# Point mutations in a helical minibinder against a bacterial DUF2384 domain-containing protein

The surface covered by this binder was a mostly helical face of a bacterial DUF2384 domain-containing protein, where a patch of leucines was bordered by charged side chains, many of them lysines and arginines. All structures and outcomes below are model predictions, so experiments could show different effects on binding.

Target sequence: MSLPRLKESTDITGQSGPDLTSDEARSGLAKLITKLFDLWQLSTADRLELLGQSPNSRANLTKYRNGAPLPNLRDLLDRVGWLLSIHKSLRLLYPHNETLRYAWINLRNKAFENLTPLQVMRDDGIIGIAKVSRYLDYQRGR

Starting binder, 66 residues: SKEIAEFLAELKKKLYELKIIDTPEEIIEYVFEKYGEFSKVNNPSEKERKKLLEAITEILEEFVFQ

Here is the predicted structure of the unmutated complex.
Amino acid sequence: MSLPRLKESTDITGQSGPDLTSDEARSGLAKLITKLFDLWQLSTADRLELLGQSPNSRANLTKYRNGAPLPNLRDLLDRVGWLLSIHKSLRLLYPHNETLRYAWINLRNKAFENLTPLQVMRDDGIIGIAKVSRYLDYQRGR
Amino acid sequence: SKEIAEFLAELKKKLYELKIIDTPEEIIEYVFEKYGEFSKVNNPSEKERKKLLEAITEILEEFVFQ
């Protein structure tokens, strides 16, 4: 079973030619993921962990905030895509409760053995992010 | 410029019509495809490109986070 990445063809199909996205698009992604991390109130360490980057790469977060494009790396772009999809799912599930929408990743959840979704995403890397994304897709009635 | 303003208005209108797009990634791909098409035709200056990209980012934030 090919776990999406939400659109498993996003990085699958195009690889060896031009970038899947332009530098401008990856700059847009950098700003969007920075804003999501701000809304989730994530620590620097959590942000780097969710992006699969070294704890020593703090400068990357500043660059992304200022619009430097995300590197054209499949793992990073997959993580960002799934994180933004998690947000979209939370908007659809909680359209009238913005507080819950942005707190949700810090709430213990029985489906994750009473871990928080943030803990799952940190502990299991990209697979953990995909697991949380798929859980939310199921909750939306998929 | 007038061309830029018309582009941004049409972009917002199209995104509103596509509000059920399944993923933010699809929204981003659509937006920057249209930006590329606009840039080829209108060849905006570097200053105009920066303003256009800032406005596009604001539009994306609206549709992704609101």

The binder met this face mainly with its second and third helices. Each variant carried one mutation and was compared with the baseline, meaning the best design up to that point.

## V64Q

V64Q ranked lower than the starting design. Binder Val64, near the end of helix 3, had hydrogen-bonded through the backbone to target His87 and Arg91. With glutamine, the model could not place the binder reliably, so the new contacts were unknown. A longer, polar side chain may have been a poor match for the nearby target leucines.

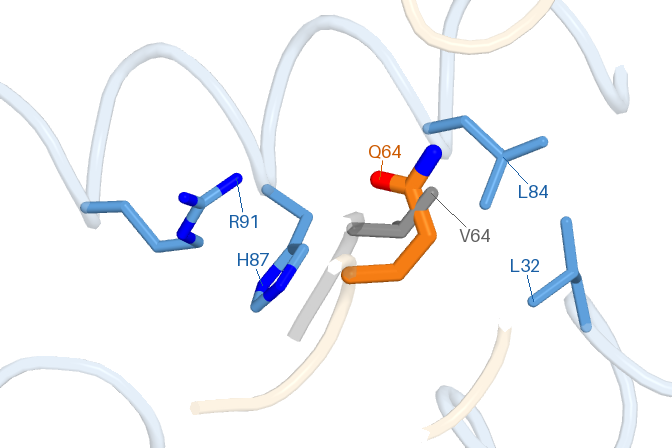
V64Q is shown with target Leu32, Leu84, His87 and Arg91, with the old side chain in gray, the new one in orange and target residues in blue. In every panel, a dashed line is a polar contact in that particular model; the discussion ignores those that don't recur across predictions.

## T57Q

T57Q was predicted to be strongly beneficial and became the baseline. In helix 3 of the binder, both the old threonine and the new glutamine rested against target Lys31. Glutamine reaches farther and ends in an amide that can donate and accept hydrogen bonds, which may suit the rim of an interface, but the unchanged contact did not explain so large a gain.

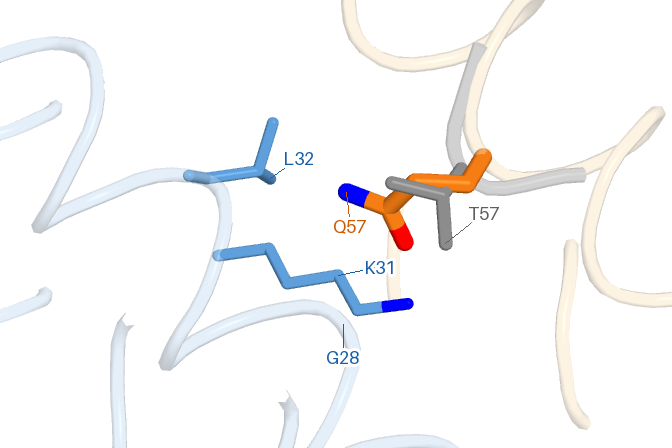
T57Q is shown beside target Gly28, Lys31 and Leu32.

## F65Y

F65Y scored far below the baseline. Binder Phe65, at the end of helix 3, had nestled among target Leu32, Lys35, Leu36, Leu39 and His87. No trustworthy binding arrangement emerged for tyrosine, so any explanation is tentative. Its added hydroxyl would need both room and a hydrogen-bond partner, and this largely nonpolar pocket may have offered neither.

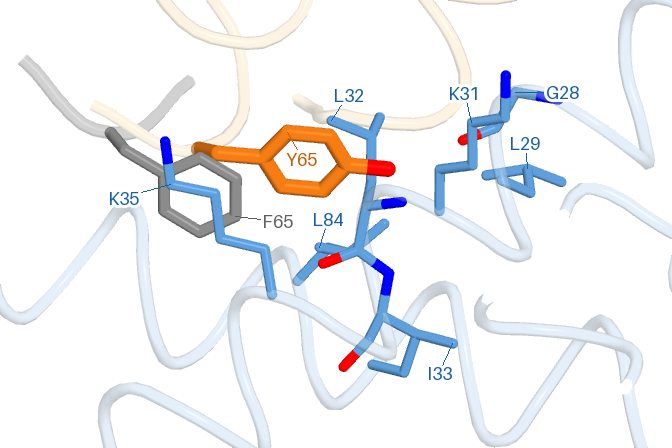
F65Y, laid onto the earlier design's pose, is shown with target residues including Leu32, Lys35 and Leu84.

## V64L

V64L was predicted to be deleterious. Like valine in this baseline, leucine touched target Leu32 and kept a backbone hydrogen bond to His87. Elsewhere, binder Phe65 gained a backbone hydrogen bond to target Tyr102, while binder Glu61 stopped packing against target Lys35. The larger side chain may have nudged the helix end, suggesting that being hydrophobic was not enough here.

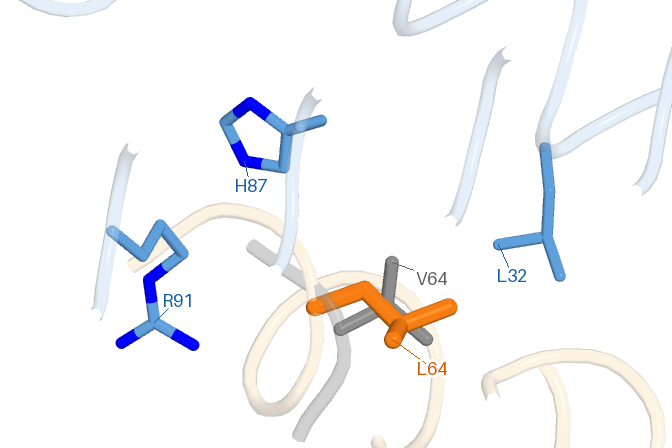
V64L is shown with target Leu32, His87 and Arg91.

## F65H

With F65H, the design ranked much lower. Histidine kept a flat ring where the binder's phenylalanine had met the target's leucine-lined pocket, but the complex was too uncertain for its contacts to be read. As with tyrosine, the cost of burying polar atoms was a plausible cause.

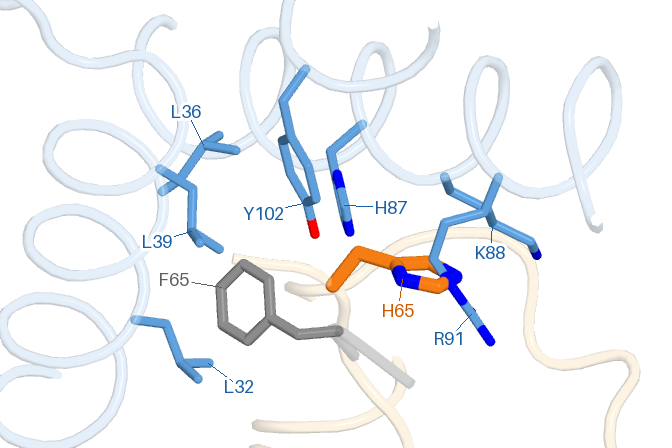
F65H, laid onto the earlier design's pose, is shown with target residues including Leu32, Leu36, Leu39 and His87.

## L53F

L53F was predicted to be strongly deleterious. Binder Leu53, in helix 3, had leaned against target Glu24, and phenylalanine did too, but the binder shifted on the target. Binder Ile21 gained a backbone hydrogen bond to target Lys88, and binder Glu29 met target Leu20. These additions did not compensate, and the movement suggested that the rigid ring did not fit the original arrangement.

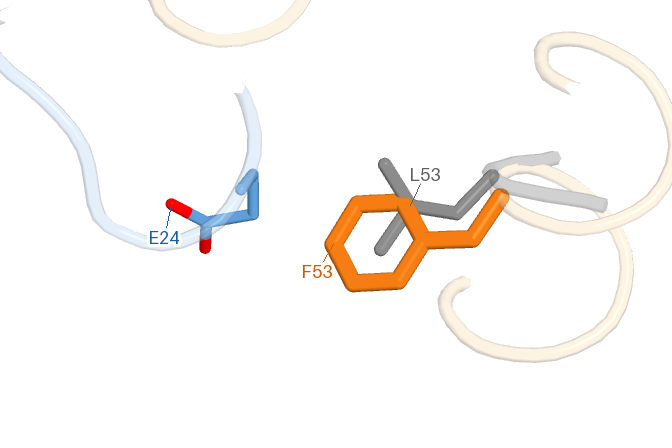
L53F is shown next to target Glu24.

## K19Y

K19Y scored far above the baseline and was carried forward alongside T57Q. Binder Lys19, in helix 1, had held its positive charge close to target Arg91. Tyrosine instead hydrogen-bonded to Arg91, lay against target Lys88 and made a backbone hydrogen bond with that lysine. It probably helped by removing repulsion and by offering a ring and a hydroxyl to long, basic side chains.

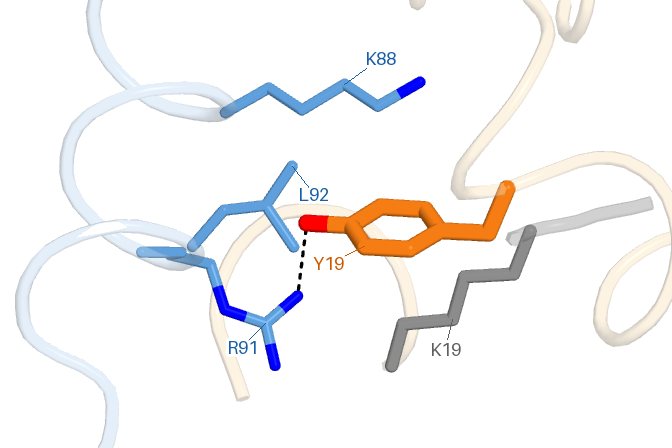
K19Y is shown with target Lys88, Arg91 and Leu92.

## E61R

E61R ranked far lower than the new baseline. Binder Glu61, in helix 3, had formed a salt bridge with target Lys35, whereas arginine only grazed Leu32 and Lys35. Reversing the charge removed an attraction and brought a positive group toward a lysine, which likely accounted for the drop.

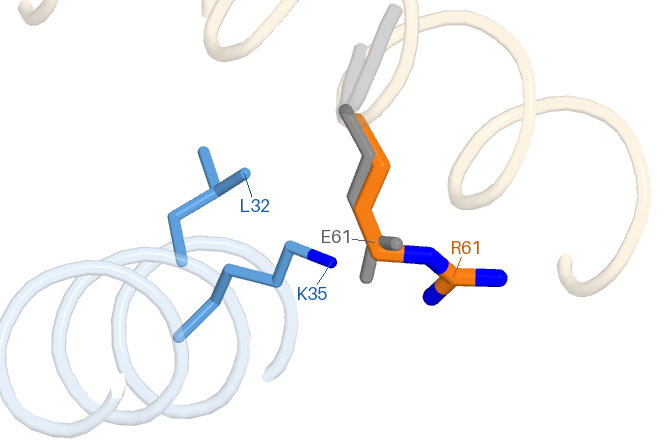
E61R is shown with target Leu32 and Lys35.

## L53Y

L53Y also scored well below the baseline. Tyrosine traded the binder leucine's packing against target Glu24 for a hydrogen bond to target Ser27. Since both aromatic replacements fared badly, the position seemed to prefer a smaller aliphatic side chain, even when a ring brought a new polar contact.

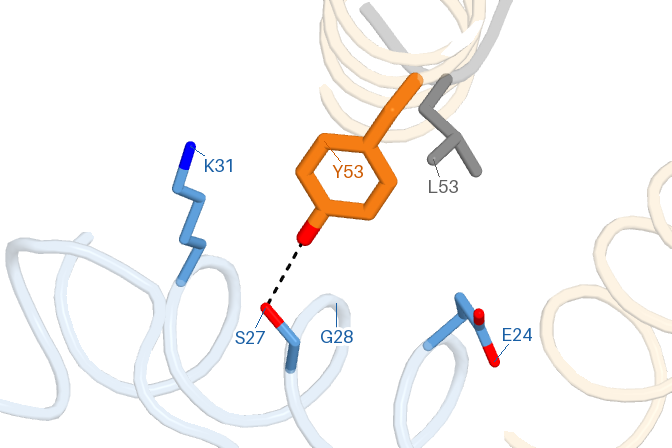
L53Y is shown with target Glu24, Ser27, Gly28 and Lys31.

## D22G

D22G was predicted to be neutral and was not kept. Binder Asp22, in the loop between helices 1 and 2, had a backbone hydrogen bond to target Lys88, and glycine preserved it. Target Arg91 also gained packing from binder Tyr19 and a backbone hydrogen bond with binder Val64. The tolerance made sense for a contact that did not require the aspartate side chain.

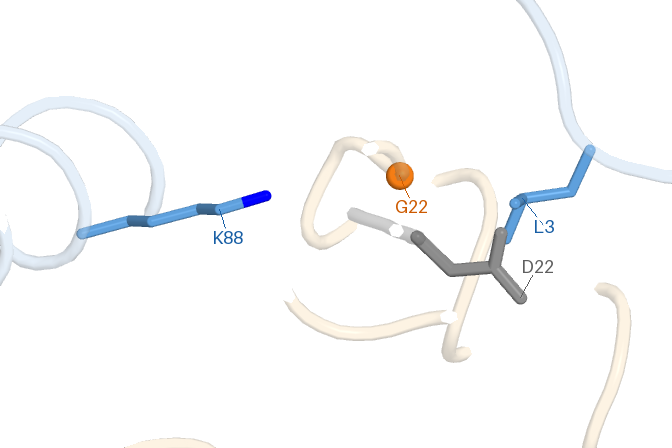
D22G is shown with target Leu3 and Lys88.

## F65I

F65I ranked lower than the baseline. Isoleucine still touched target Leu32 and made a backbone hydrogen bond to His87, but lost the ring's packing against Lys35, Leu36, Leu39 and His87.

Binder Leu60 and Glu61 gained contact with target Leu32, and binder Tyr19 moved its packing from target Lys88 to Arg91. The salt bridge from binder Glu61 to target Lys35 disappeared, as did binder Val64's backbone bond to target His87. Staying nonpolar may have made this milder than tyrosine or histidine, but isoleucine apparently underfilled the pocket.

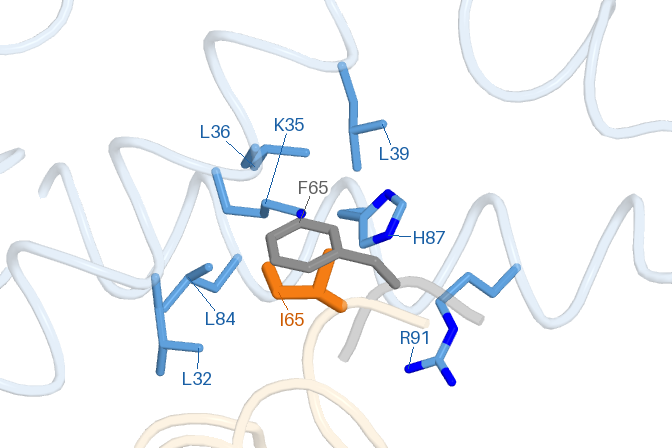
F65I is shown with target residues including Leu32, Lys35, Leu36, Leu39 and His87.

## V64A

For V64A, the predicted effect was strongly deleterious. Alanine kept the backbone hydrogen bond to target His87 but no longer reached target Leu32. Given that leucine had also ranked lower, valine seemed to be about the right size, covering the hydrophobic patch without disturbing its neighbors.

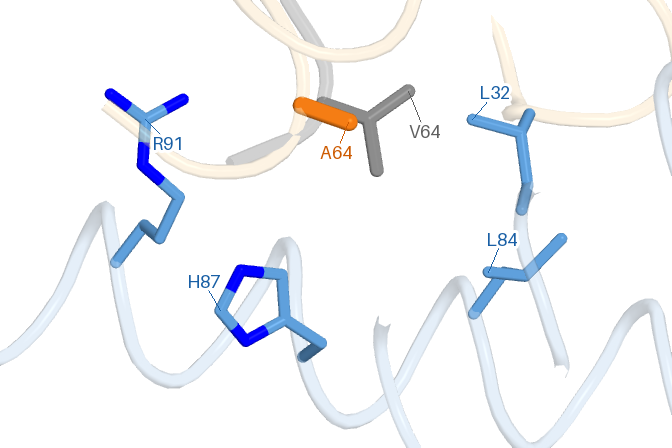
V64A is shown with target Leu32, Leu84, His87 and Arg91.

## E61F

E61F scored below the baseline. Phenylalanine spread across target Lys31, Leu32 and Lys35, at the price of the binder glutamate's salt bridge to Lys35. The packing may explain why it suffered less than arginine, yet both results pointed to a preference for negative charge here.

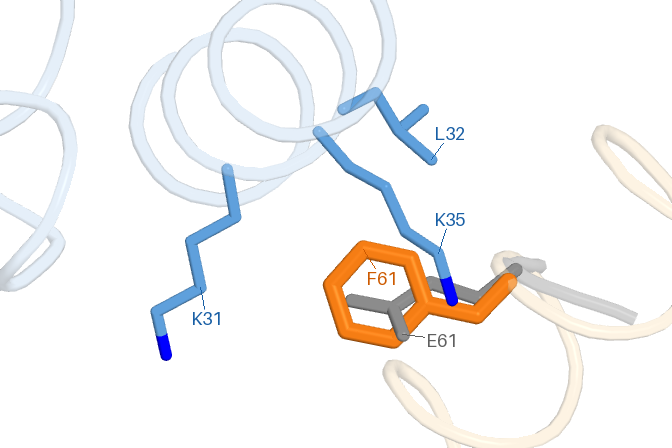
E61F is shown with target Lys31, Leu32 and Lys35.

## Y19I

Y19I was predicted to be highly deleterious. Isoleucine made only glancing contact with target Lys88 and Arg91, losing the tyrosine's packing and hydrogen bonds, and binder Pro24 lost touch with target Ser85. Because isoleucine is also uncharged, this suggested that K19Y had done more than remove repulsion: the reach, ring and hydroxyl of tyrosine probably contributed.

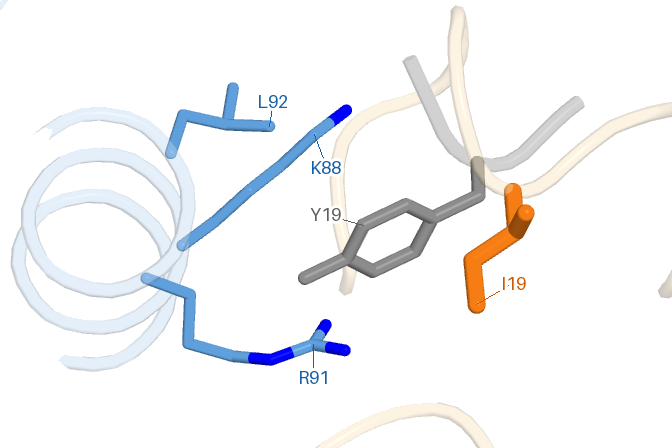
Y19I is shown with target Lys88, Arg91 and Leu92.

## Y35R

Y35R ranked far lower than the baseline. Binder Tyr35, in helix 2, had rested against target Glu24. Arginine formed a salt bridge with that glutamate instead, and binder Arg49 gained one with it too. The contacts alone did not explain the drop, although exposed ion pairs compete with water and may have been worth less than the ring's packing.

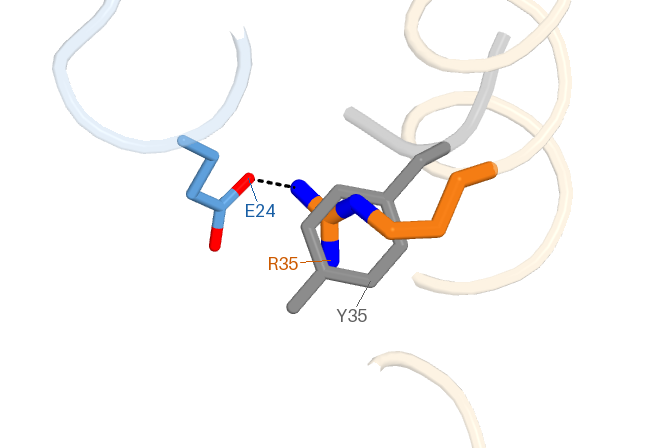
Y35R is shown next to target Glu24.

## V64H

V64H scored far below the baseline. The binder's valine had supplied contact with target Leu32 and a backbone hydrogen bond to His87, while the histidine variant had no dependable placement. A bulky, polar ring would be expected to fit poorly in a site that seemed to favor a compact hydrophobic group.

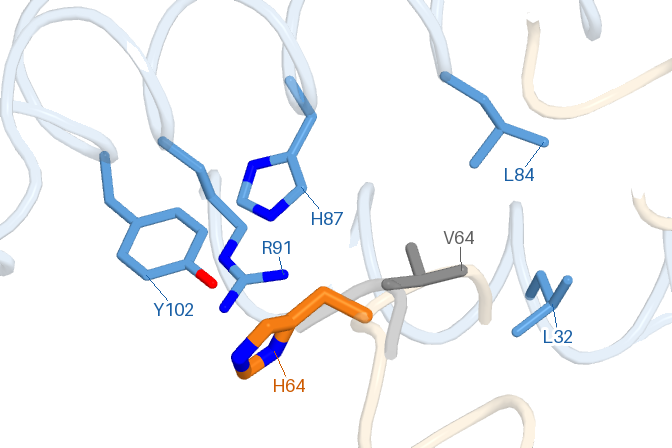
V64H, laid onto the earlier design's pose, is shown with target residues including Leu32, Leu84, His87 and Arg91.

## E25L

E25L was predicted to be beneficial and joined T57Q and K19Y in the baseline. Binder Glu25, early in helix 2, had paired with target Arg5 in the starting design, but by this stage it lay near the like-charged target Asp78. Leucine settled among target Pro18, Leu20, Leu29 and Gly81. The gain likely came from relieving repulsion and covering a nonpolar patch together.

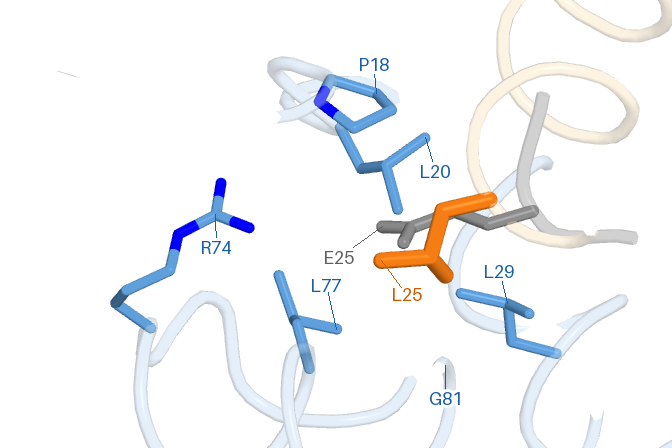
E25L is shown with target residues including Pro18, Leu20, Leu29 and Gly81.

## P24K

P24K ranked much lower than that baseline. Binder Pro24, at the start of helix 2, had sat against target Leu84 and Ser85. Lysine kept those contacts and reached target Lys88, bringing positive charges together. Binder Asp22 gained a salt bridge to target Arg140 but lost its backbone hydrogen bond to Lys88. Repulsion and the loss of proline's rigidity could both have contributed.

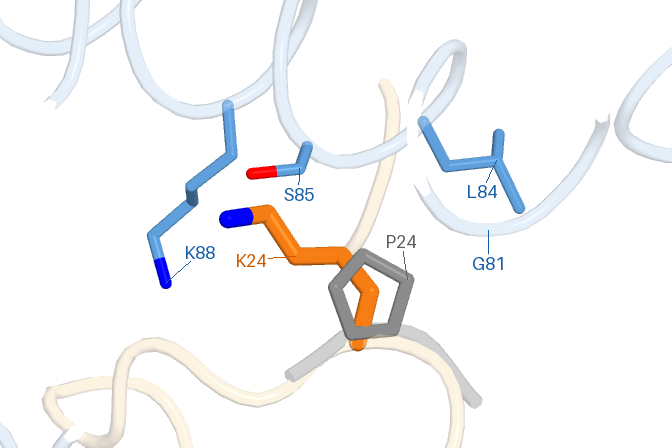
P24K is shown with target Gly81, Leu84, Ser85 and Lys88.

## The resulting design

The best design was K19Y+E25L+T57Q, which ranked far higher than the start and had a confidently predicted interface.

Final binder: SKEIAEFLAELKKKLYELYIIDTPLEIIEYVFEKYGEFSKVNNPSEKERKKLLEAIQEILEEFVFQ

In this model, binder Gln57 also hydrogen-bonded to the backbone of target Gly28, a possible clue to its benefit. Binder Asp22 and Glu29 formed salt bridges with target Arg5 and Lys7, respectively.

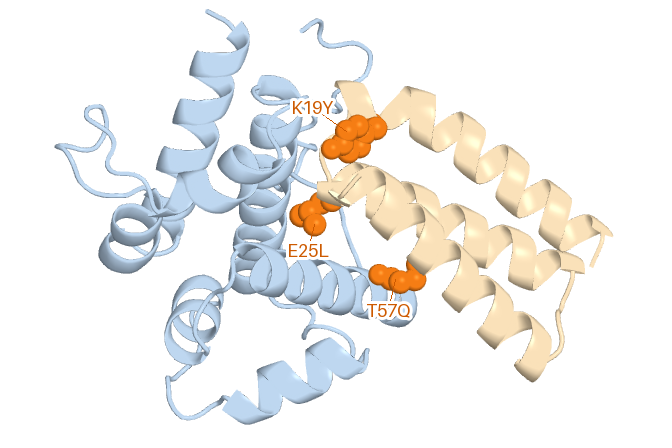
The whole final complex is shown with the target in pale blue, the binder in pale orange and the side chains that differ from the start as orange spheres.

## What this target wants from a binder

The predictions favored a closely fitted nonpolar center. On the binder, that meant phenylalanine at 65 for the pocket around target Leu32, Leu36 and Leu39, compact valine at 64, and leucine at 25 against target Pro18, Leu20 and Leu29. Binder Ile28 and Phe32 also lined the interface but were never varied.

Around the rim, the predictions favored binder Tyr19 beside target Lys88 and Arg91, binder Glu61 opposite target Lys35, and binder Gln57 by target Gly28 and Lys31. They also favored retaining binder Pro24 against target Leu84 and Ser85, and binder Tyr35 and Leu53 against target Glu24. Binder position 22 tolerated glycine, which kept its backbone contact.

The predictions argued against positive charge at binder positions 19, 24 and 61, negative charge at 25, polar or differently sized side chains at 64 and 65, and aromatic rings at 53. They also disfavored giving up existing packing for a new hydrogen bond or salt bridge around target Glu24.